Mutating a nanobody against a killer toxin-like crystallin domain

The target is the Streptomyces killer toxin-like beta/gamma crystallin domain-containing protein from Catellatospora coxensis.

Target sequence: MGRRTSWYRSLRMTGVALAAAAVAATVVPAPAHATYVVHCETKASQIHATAGSWCFAGTGSIPVNIPQTSLVLAGDRNLLVEFSDGSSVKVNAWAIRSVCVQIFNSCVPRNTVRITRS

Starting nanobody, the first template, numbered sequentially along the chain: QVQLVESGGGLVQAGASLRLSCAASGSISDDLGNIMGWYRQAPGKQRELVAAIYLRIGITNYADSVKGRFTISRDRAKNMVYLQMNSLKPEDTAVYYCNFLAPRGIRVLESWGQGTQVTVSS

Co-folded model of the target and the binder:
């Protein structure tokens, strides 16, 4: 029987009372995956794209694949949005940014590949 | 659901002012994150954000091209949002649309008005 202590080991610097020491060790969760997709609630960050809107809560960084992003709403946290072309935009809390690129009198949407809430 | 009606557009000379109004009907709550705003679309261009206001907290956002000249405001009692446009330039010529955004469940609900034309002659 493989025991499930591998992730438990990282948190079981300790053991059962898992609760006791291991839990204390997990007080530092993996922040890179703390941001997550949620219902579009009032405080959430929003990514608006041709196919619809995506909403995020929590803090930290999450890879995404949202083609044709045109508008970004930061919500209650500062937001860094990274695009497939290597560019990025910082959007302060409660700010709203158009993120398309103006080319030949057209606003060309960008593909969002990562967001970071802080 | 929310219905939006814009008014106040017209033809003006460069340097003039206009005030656009957006009347909202239906159920509008002051939920945190509910936003009303103005977008514009010039011929041959994509619709772009001009100004927006978070209805409950009053935080405003402006496109760089209009900062210092345009002011968005609201009258909560009348369910109205206004865009005061000062020092108008020919490049401000566009159809202006009122918009309402409301996060709701897994979606963001969007409502759009029919638009009002603003033409600024040089």
């Amino acid at each position: 029987m493989g025991r499930r202590t591998s992730w438990y080991r990282s948190l079981r610097m300790t053991g059962v009372a898992l609760a006791a020491a291991a839990v204390a060790a997990t007080v530092v969760p993996a922040p890179a995956h703390a941001t997550y997709v949620v219902h579009c609630e009032t405080k959430a960050s929003q990514i608006h794209a041709t196919a619809g809107s995506w909403c995020f809560a929590g803090t930290g960084s999450i890879p995404v694949n949202i083609p044709q992003t045109s508008l970004v709403l930061a919500g209650d946290r500062n937001l860094l949005v990274e695009f497939s072309d290597g560019s990025s935009v910082k959007v302060n809390a409660w700010a709203i940014r158009s993120v398309c690129v103006q080319i030949f009198n057209s606003c060309v949407p960008r593909n969002t590949v990562r967001i970071t809430r802080s | 659901q929310v219905q939006l009606v814009e008014s106040g557009g017209g033809l003006v000379q460069a340097g003039a002012s206009l005030r656009l109004s957006c009347a909202a009907s239906g159920s509008i709550s002051d939920d945190l994150g509910n936003i009303m705003g103005w977008y514009r679309q010039a011929p041959g261009k994509q619709r772009e954000l001009v100004a927006a206001i978070y209805l409950r907290i009053g935080i405003t956002n402006y496109a760089d091209s209009v900062k210092g000249r345009f002011t968005i405001s609201r009258d909560r009692a009348k369910n109205m949002v206004y865009l005061q446009m000062n020092s108008l330039k020919p490049e401000d010529t566009a159809v202006y649309y009122c918009n309402f955004l409301a996060p709701r469940g897994i979606r963001v609900l969007e409502s759009w008005g029919q638009g009002t034309q603003v033409t600024v002659s040089s």

All structures and binding changes here are computed predictions, unconfirmed by measurement.

1. Problem: Assess whether P103N/I106R damages binding to the target. Solution: It doesn't; predicted binding improves greatly. In CDR3, P103 rests against target C40 and E41. Asparagine keeps the C40 contact and adds hydrogen bonds to target Q46 and S53, which a proline side chain cannot make. Position 106 trades contact with target H39 for a backbone-to-backbone hydrogen bond with S53, while binder L32 loses target K43 and W94. The new bonds plausibly explain the gain, though this pair cannot apportion the credit. This candidate becomes the template.

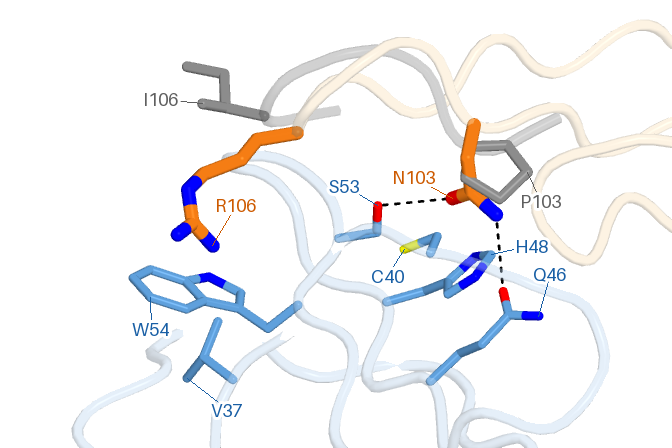
P103N/I106R near target C40, Q46 and S53, with old side chains gray, new ones orange and target residues blue. Throughout, dashed lines are the polar contacts of just the one model drawn; the text counts only contacts that most of the models share.

2. Problem: Predict the consequence of L32F for target engagement. Solution: Probably much weaker engagement. L32, in CDR1, only grazes target C40, E41, T42 and Q46. Phenylalanine grazes the first three and gains no firm contact. The rigid ring may fit poorly, but so small a contact change does not explain the size of the loss. The template stays.

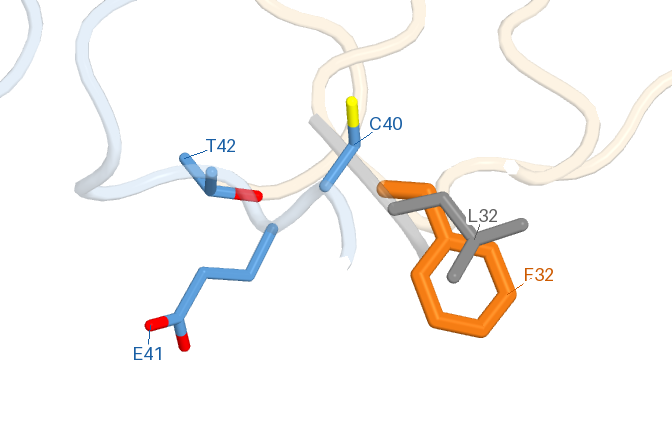
L32F beside target C40, E41 and T42.

3. Problem: Should D30T/I59M be considered a downgrade from the template? Solution: Yes, a large predicted downgrade. In the template, D30 in CDR1 just brushes target T42, and I59 in CDR2 lies against target W94. The candidate cannot be placed reliably on the target, so its contacts are unknown. Flexible methionine may support the tryptophan less well, but removing the charge at 30 could also matter. Neither mutation is kept.

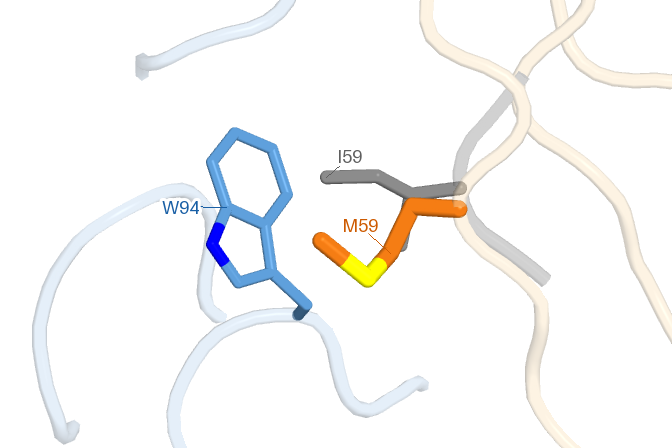
I59M beside target W94.

4. Problem: What's the likely effect of Y54F/I59F? Solution: Likely a large loss in binding. In CDR2, Y54 covers target L73, W94 and I96, and I59 also meets W94. The mutations remove a hydroxyl from the first and put a bulky ring at the second, and no dependable pose emerges. Hydrophobic character alone seems insufficient for this patch. The template is unchanged.

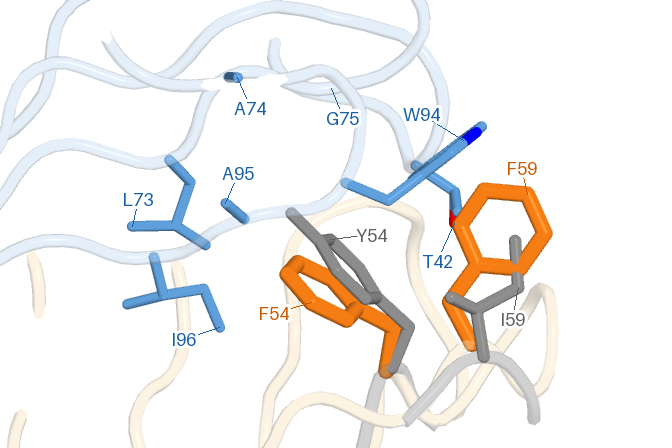
Y54F/I59F near target L73, W94 and I96.

5. Problem: Assess whether I57Y/N103H damages binding to the target. Solution: It does; predicted binding suffers badly. I57, in CDR2, touches target T42 and W94, while N103 bonds to target Q46 and S53. Both give way to larger rings, and the modelled placement becomes uncertain. Crowding or lost hydrogen bonds could be responsible. Both mutations are dropped.

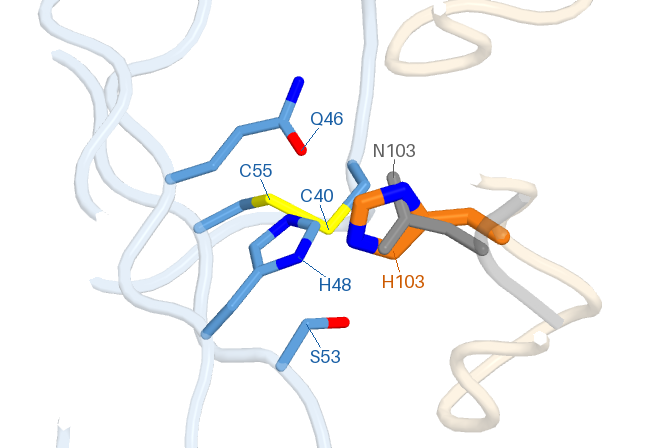
N103H among target C40, Q46, H48 and S53.

6. Problem: Predict the consequence of N61Q for target engagement. Solution: Probably far weaker engagement. N61, in CDR2, hydrogen-bonds to the backbone of target W94 and sits against A95 and I96. Glutamine offers the same amide one carbon farther out, yet gives no trustworthy pose. This suggests that reach matters, since a backbone partner has little freedom to adjust. The template keeps N61.

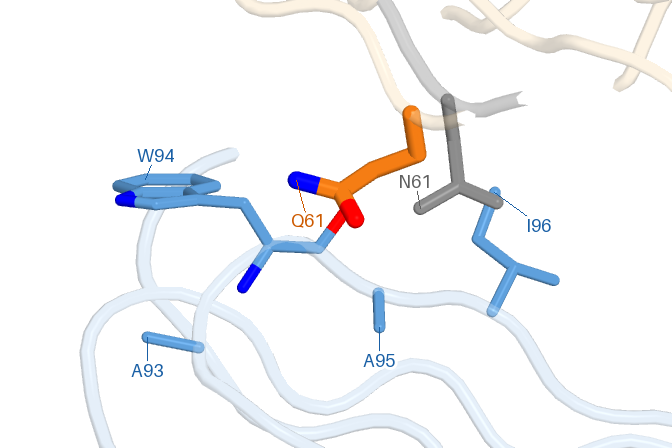
N61Q beside target W94, A95 and I96.

7. Problem: We would like to know whether D30T/Y54E is a downgrade from the template. Solution: Yes, a steep one in the prediction. D30 scarcely reaches target T42, but Y54 spans target L73, W94 and I96. No convincing complex is modelled. A carboxylate would be costly to bury on that nonpolar surface, although D30T, present in another losing pair, may contribute. The template stands.

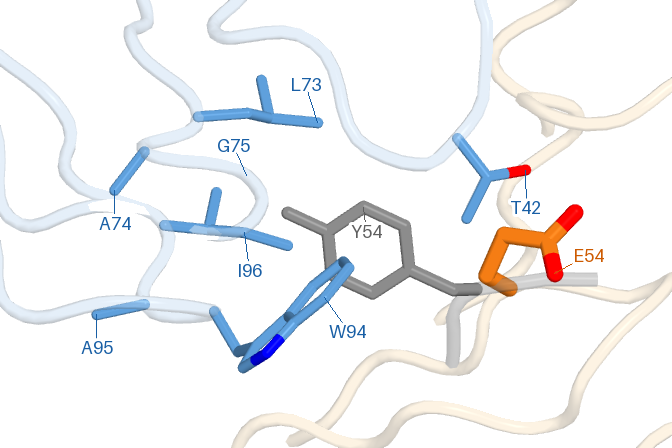
Y54E near target L73, W94 and I96.

8. Problem: What's the likely effect of L32R/Y54K? Solution: Likely a sharp loss in binding. Arginine replaces a leucine that skims target C40, E41, T42 and Q46, and lysine replaces the ring covering target L73, W94 and I96. The candidate has no reliable pose. Positive charge may suit that patch no better than negative, though the two mutations cannot be separated. Neither is carried forward.

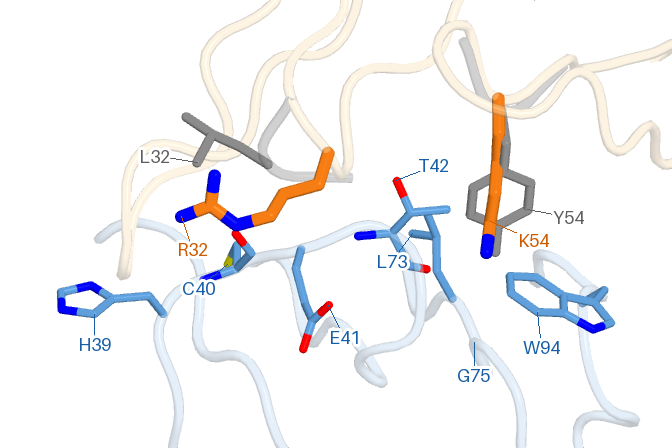
L32R/Y54K near target C40, E41, T42, L73 and W94.

9. Problem: Assess whether R106E damages binding to the target. Solution: It does; predicted binding falls steeply. R106 bonds to target S53 through its backbone, which glutamate could do in principle, yet the candidate's position is unresolved. The contacts do not explain this; charge reversal may disturb CDR3 or its electrostatic fit. R106 remains.

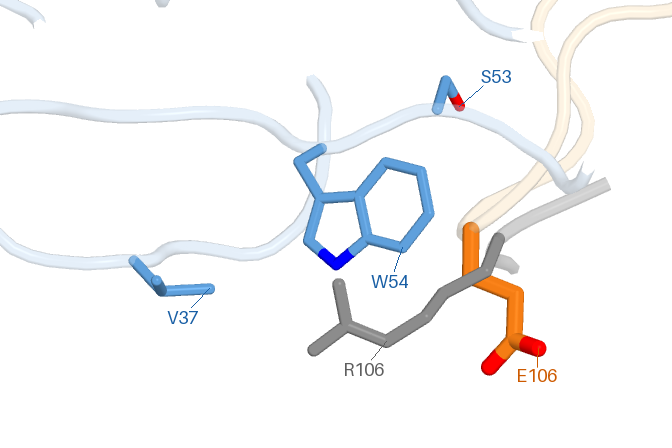
R106E near target V37, S53 and W54.

10. Problem: Predict the consequence of I59L for target engagement. Solution: Probably much weaker engagement. Leucine matches isoleucine in size but branches one carbon farther from the backbone. I59 leans on target W94, whereas this candidate cannot be placed with confidence. Branching near the backbone may help shape this part of CDR2. The template keeps I59.

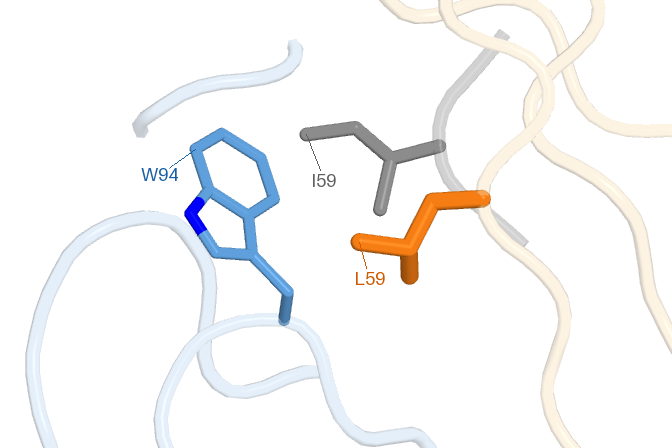
I59L beside target W94.

11. Problem: Should R56E be considered a downgrade from the template? Solution: No, a predicted upgrade. R56, in CDR2, makes only glancing contact with target T42. Glutamate settles against that threonine and hydrogen-bonds to it. A shorter side chain that can accept a bond from a hydroxyl plausibly suits this spot better. This candidate becomes the template.

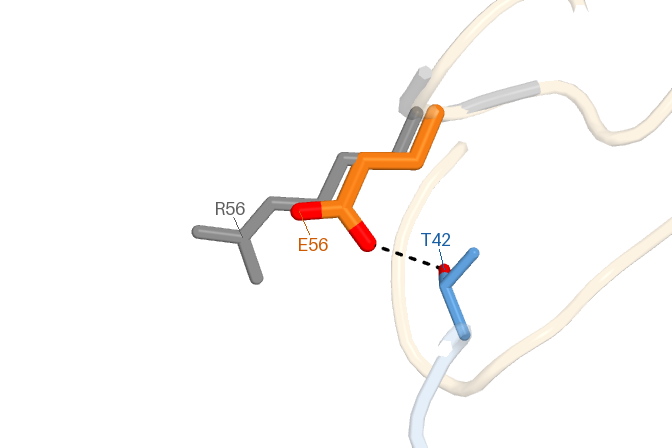
R56E beside target T42.

12. Problem: What's the likely effect of I59L/R106M? Solution: Likely a large loss in binding. L59 still meets target W94, but M106 lies against target V38 and H39, and the backbone bond to S53 is gone. Binder N103, G105 and V108 gain contacts with target C40. Meanwhile binder G33 loses its backbone hydrogen bond to target Q46, and binder I35 leaves target L73 and I96. The new contacts apparently do not compensate, and since I59L fares badly alone, R106M cannot be singled out. The template stays.

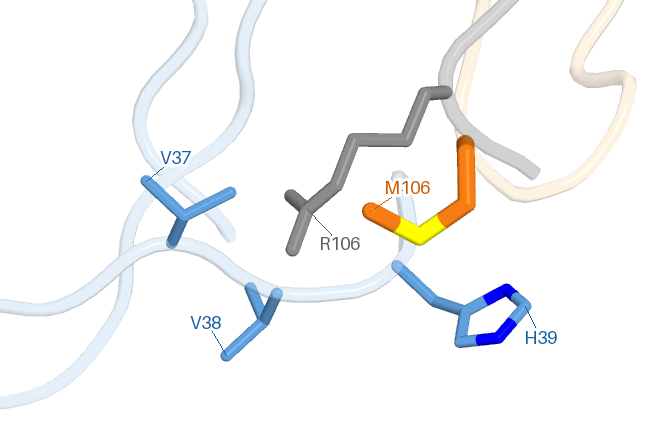
R106M near target V37, V38 and H39.

13. Problem: Assess whether A52I damages binding to the target. Solution: It does; predicted binding suffers heavily. A52, in CDR2, hardly reaches target I96. Isoleucine makes firm contact there, while binder Y54 gains target T42 and binder N61 packs closer to target W94. However, binder I35 loses I96, and two hydrogen bonds disappear: binder G33 to target Q46, and binder framework Q46 to target Q102. The extra bulk seems to shift the surrounding interface. A52 is retained.

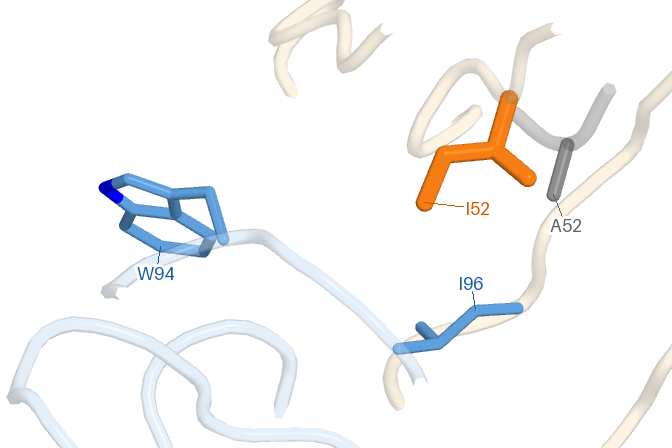
A52I beside target W94 and I96.

14. Problem: Predict the consequence of N103S for target engagement. Solution: Probably weaker engagement. Serine keeps the contact with target C40 but lacks asparagine's hydrogen bonds to target Q46 and S53, and binder V108 loses target H48. Serine is presumably too short to bridge both partners. This single mutation supports a role for N103 in the first candidate's gain, and the template keeps it.

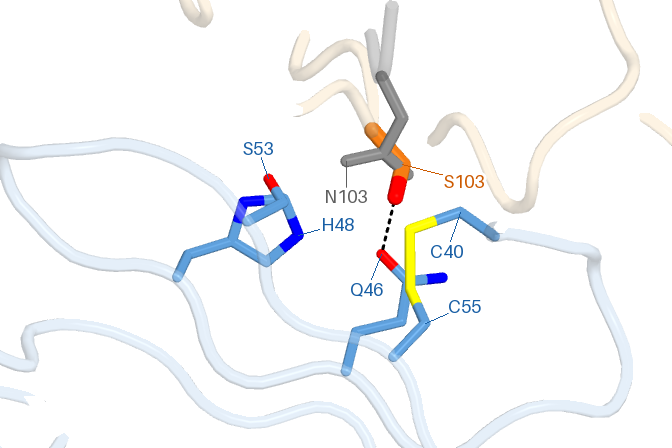
N103S among target C40, Q46, H48 and S53.

15. Problem: We would like to know whether L32V/E56K is a downgrade from the template. Solution: Yes, a large predicted downgrade. V32 presses on target E41 and T42, which leucine only brushes, and binder Y54 gains T42. But K56, like the original arginine, merely grazes T42, so glutamate's hydrogen bond is lost, as is the bond from binder G33 to target Q46. Added packing appears not to repay these losses. Neither mutation is kept.

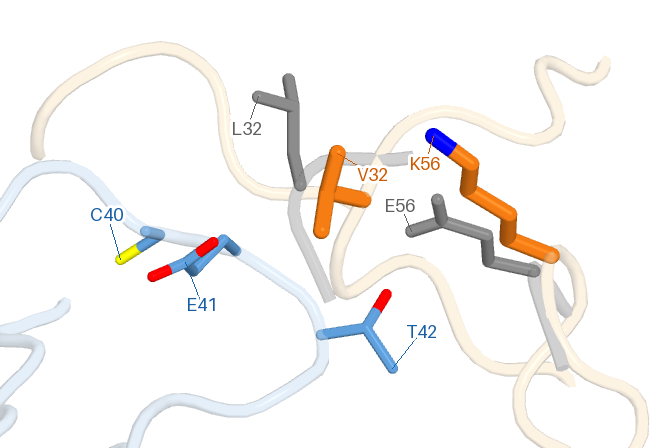
L32V/E56K near target C40, E41 and T42.

16. Problem: What's the likely effect of Y54R/G105N? Solution: Likely a major loss in binding. Y54 covers target L73, W94 and I96, while G105 in CDR3 lightly touches target S53. The candidate yields no credible pose. Charge on the nonpolar patch is again a suspect, but the loop may also need glycine's backbone freedom. The template is unchanged.

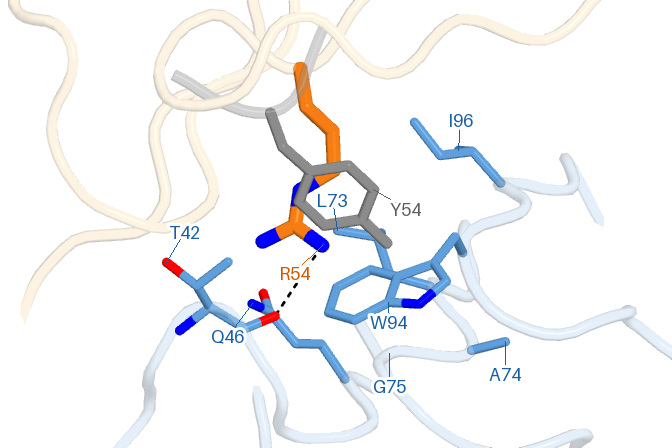
Y54R near target L73, W94 and I96.

17. Problem: Assess whether D30P damages binding to the target. Solution: It does; predicted binding drops sharply. D30 only skims target T42, and proline makes no consistent target contact. Elsewhere, binder G33 loses its bond to target Q46, binder E56 its packing against target T42, and binder R106 its backbone bond to target S53. Proline may constrain CDR1 and thereby shift the whole nanobody. D30 stays.

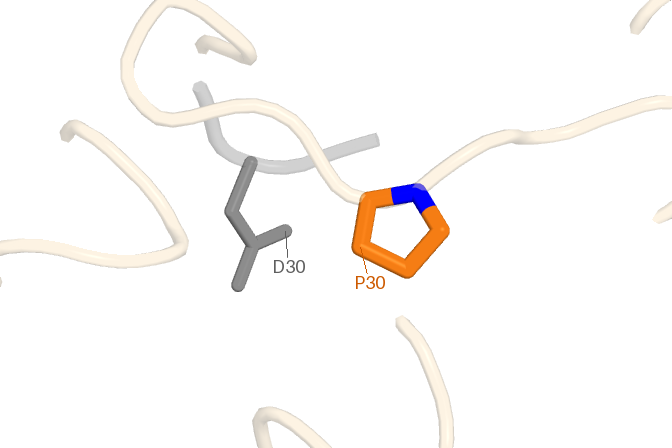
D30P, with no target residue close enough to be drawn.

The best design is candidate 11, carrying R56E/P103N/I106R. It has a confidently modelled interface and is predicted to bind far better than the starting nanobody.

Final sequence: QVQLVESGGGLVQAGASLRLSCAASGSISDDLGNIMGWYRQAPGKQRELVAAIYLEIGITNYADSVKGRFTISRDRAKNMVYLQMNSLKPEDTAVYYCNFLANRGRRVLESWGQGTQVTVSS

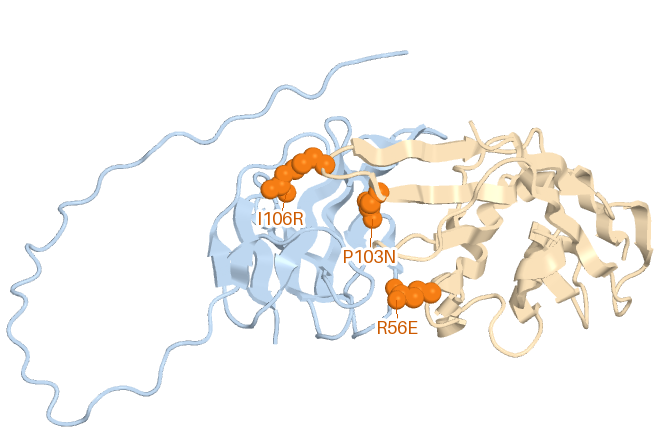
The final complex, with the target pale blue, the binder pale orange and the side chains changed from the start as orange spheres.

On the target's nonpolar L73, W94 and I96 surface, the predictions favor closely fitted binder side chains: I35, L49, I57, branched I59 and aromatic Y54, with small A52 alongside. Every candidate replacing Y54 fares badly, though each also carries a second mutation.

For hydrogen bonds, they favor polar groups of suitable reach: binder N61 for the target's W94 backbone, E56 for target T42, and N103 for target Q46 and S53. Binder R106 adds a backbone bond to S53, while L101 and V108 cover target H48.

The predictions disfavor extra bulk at binder positions 32 and 52, even conservative swaps at 59 and 61, positive charge at 56, glutamate at 106 and proline at 30. They also favor preserving the backbone bond from binder G33 to target Q46, whose loss accompanies several large setbacks, even when new packing appears elsewhere.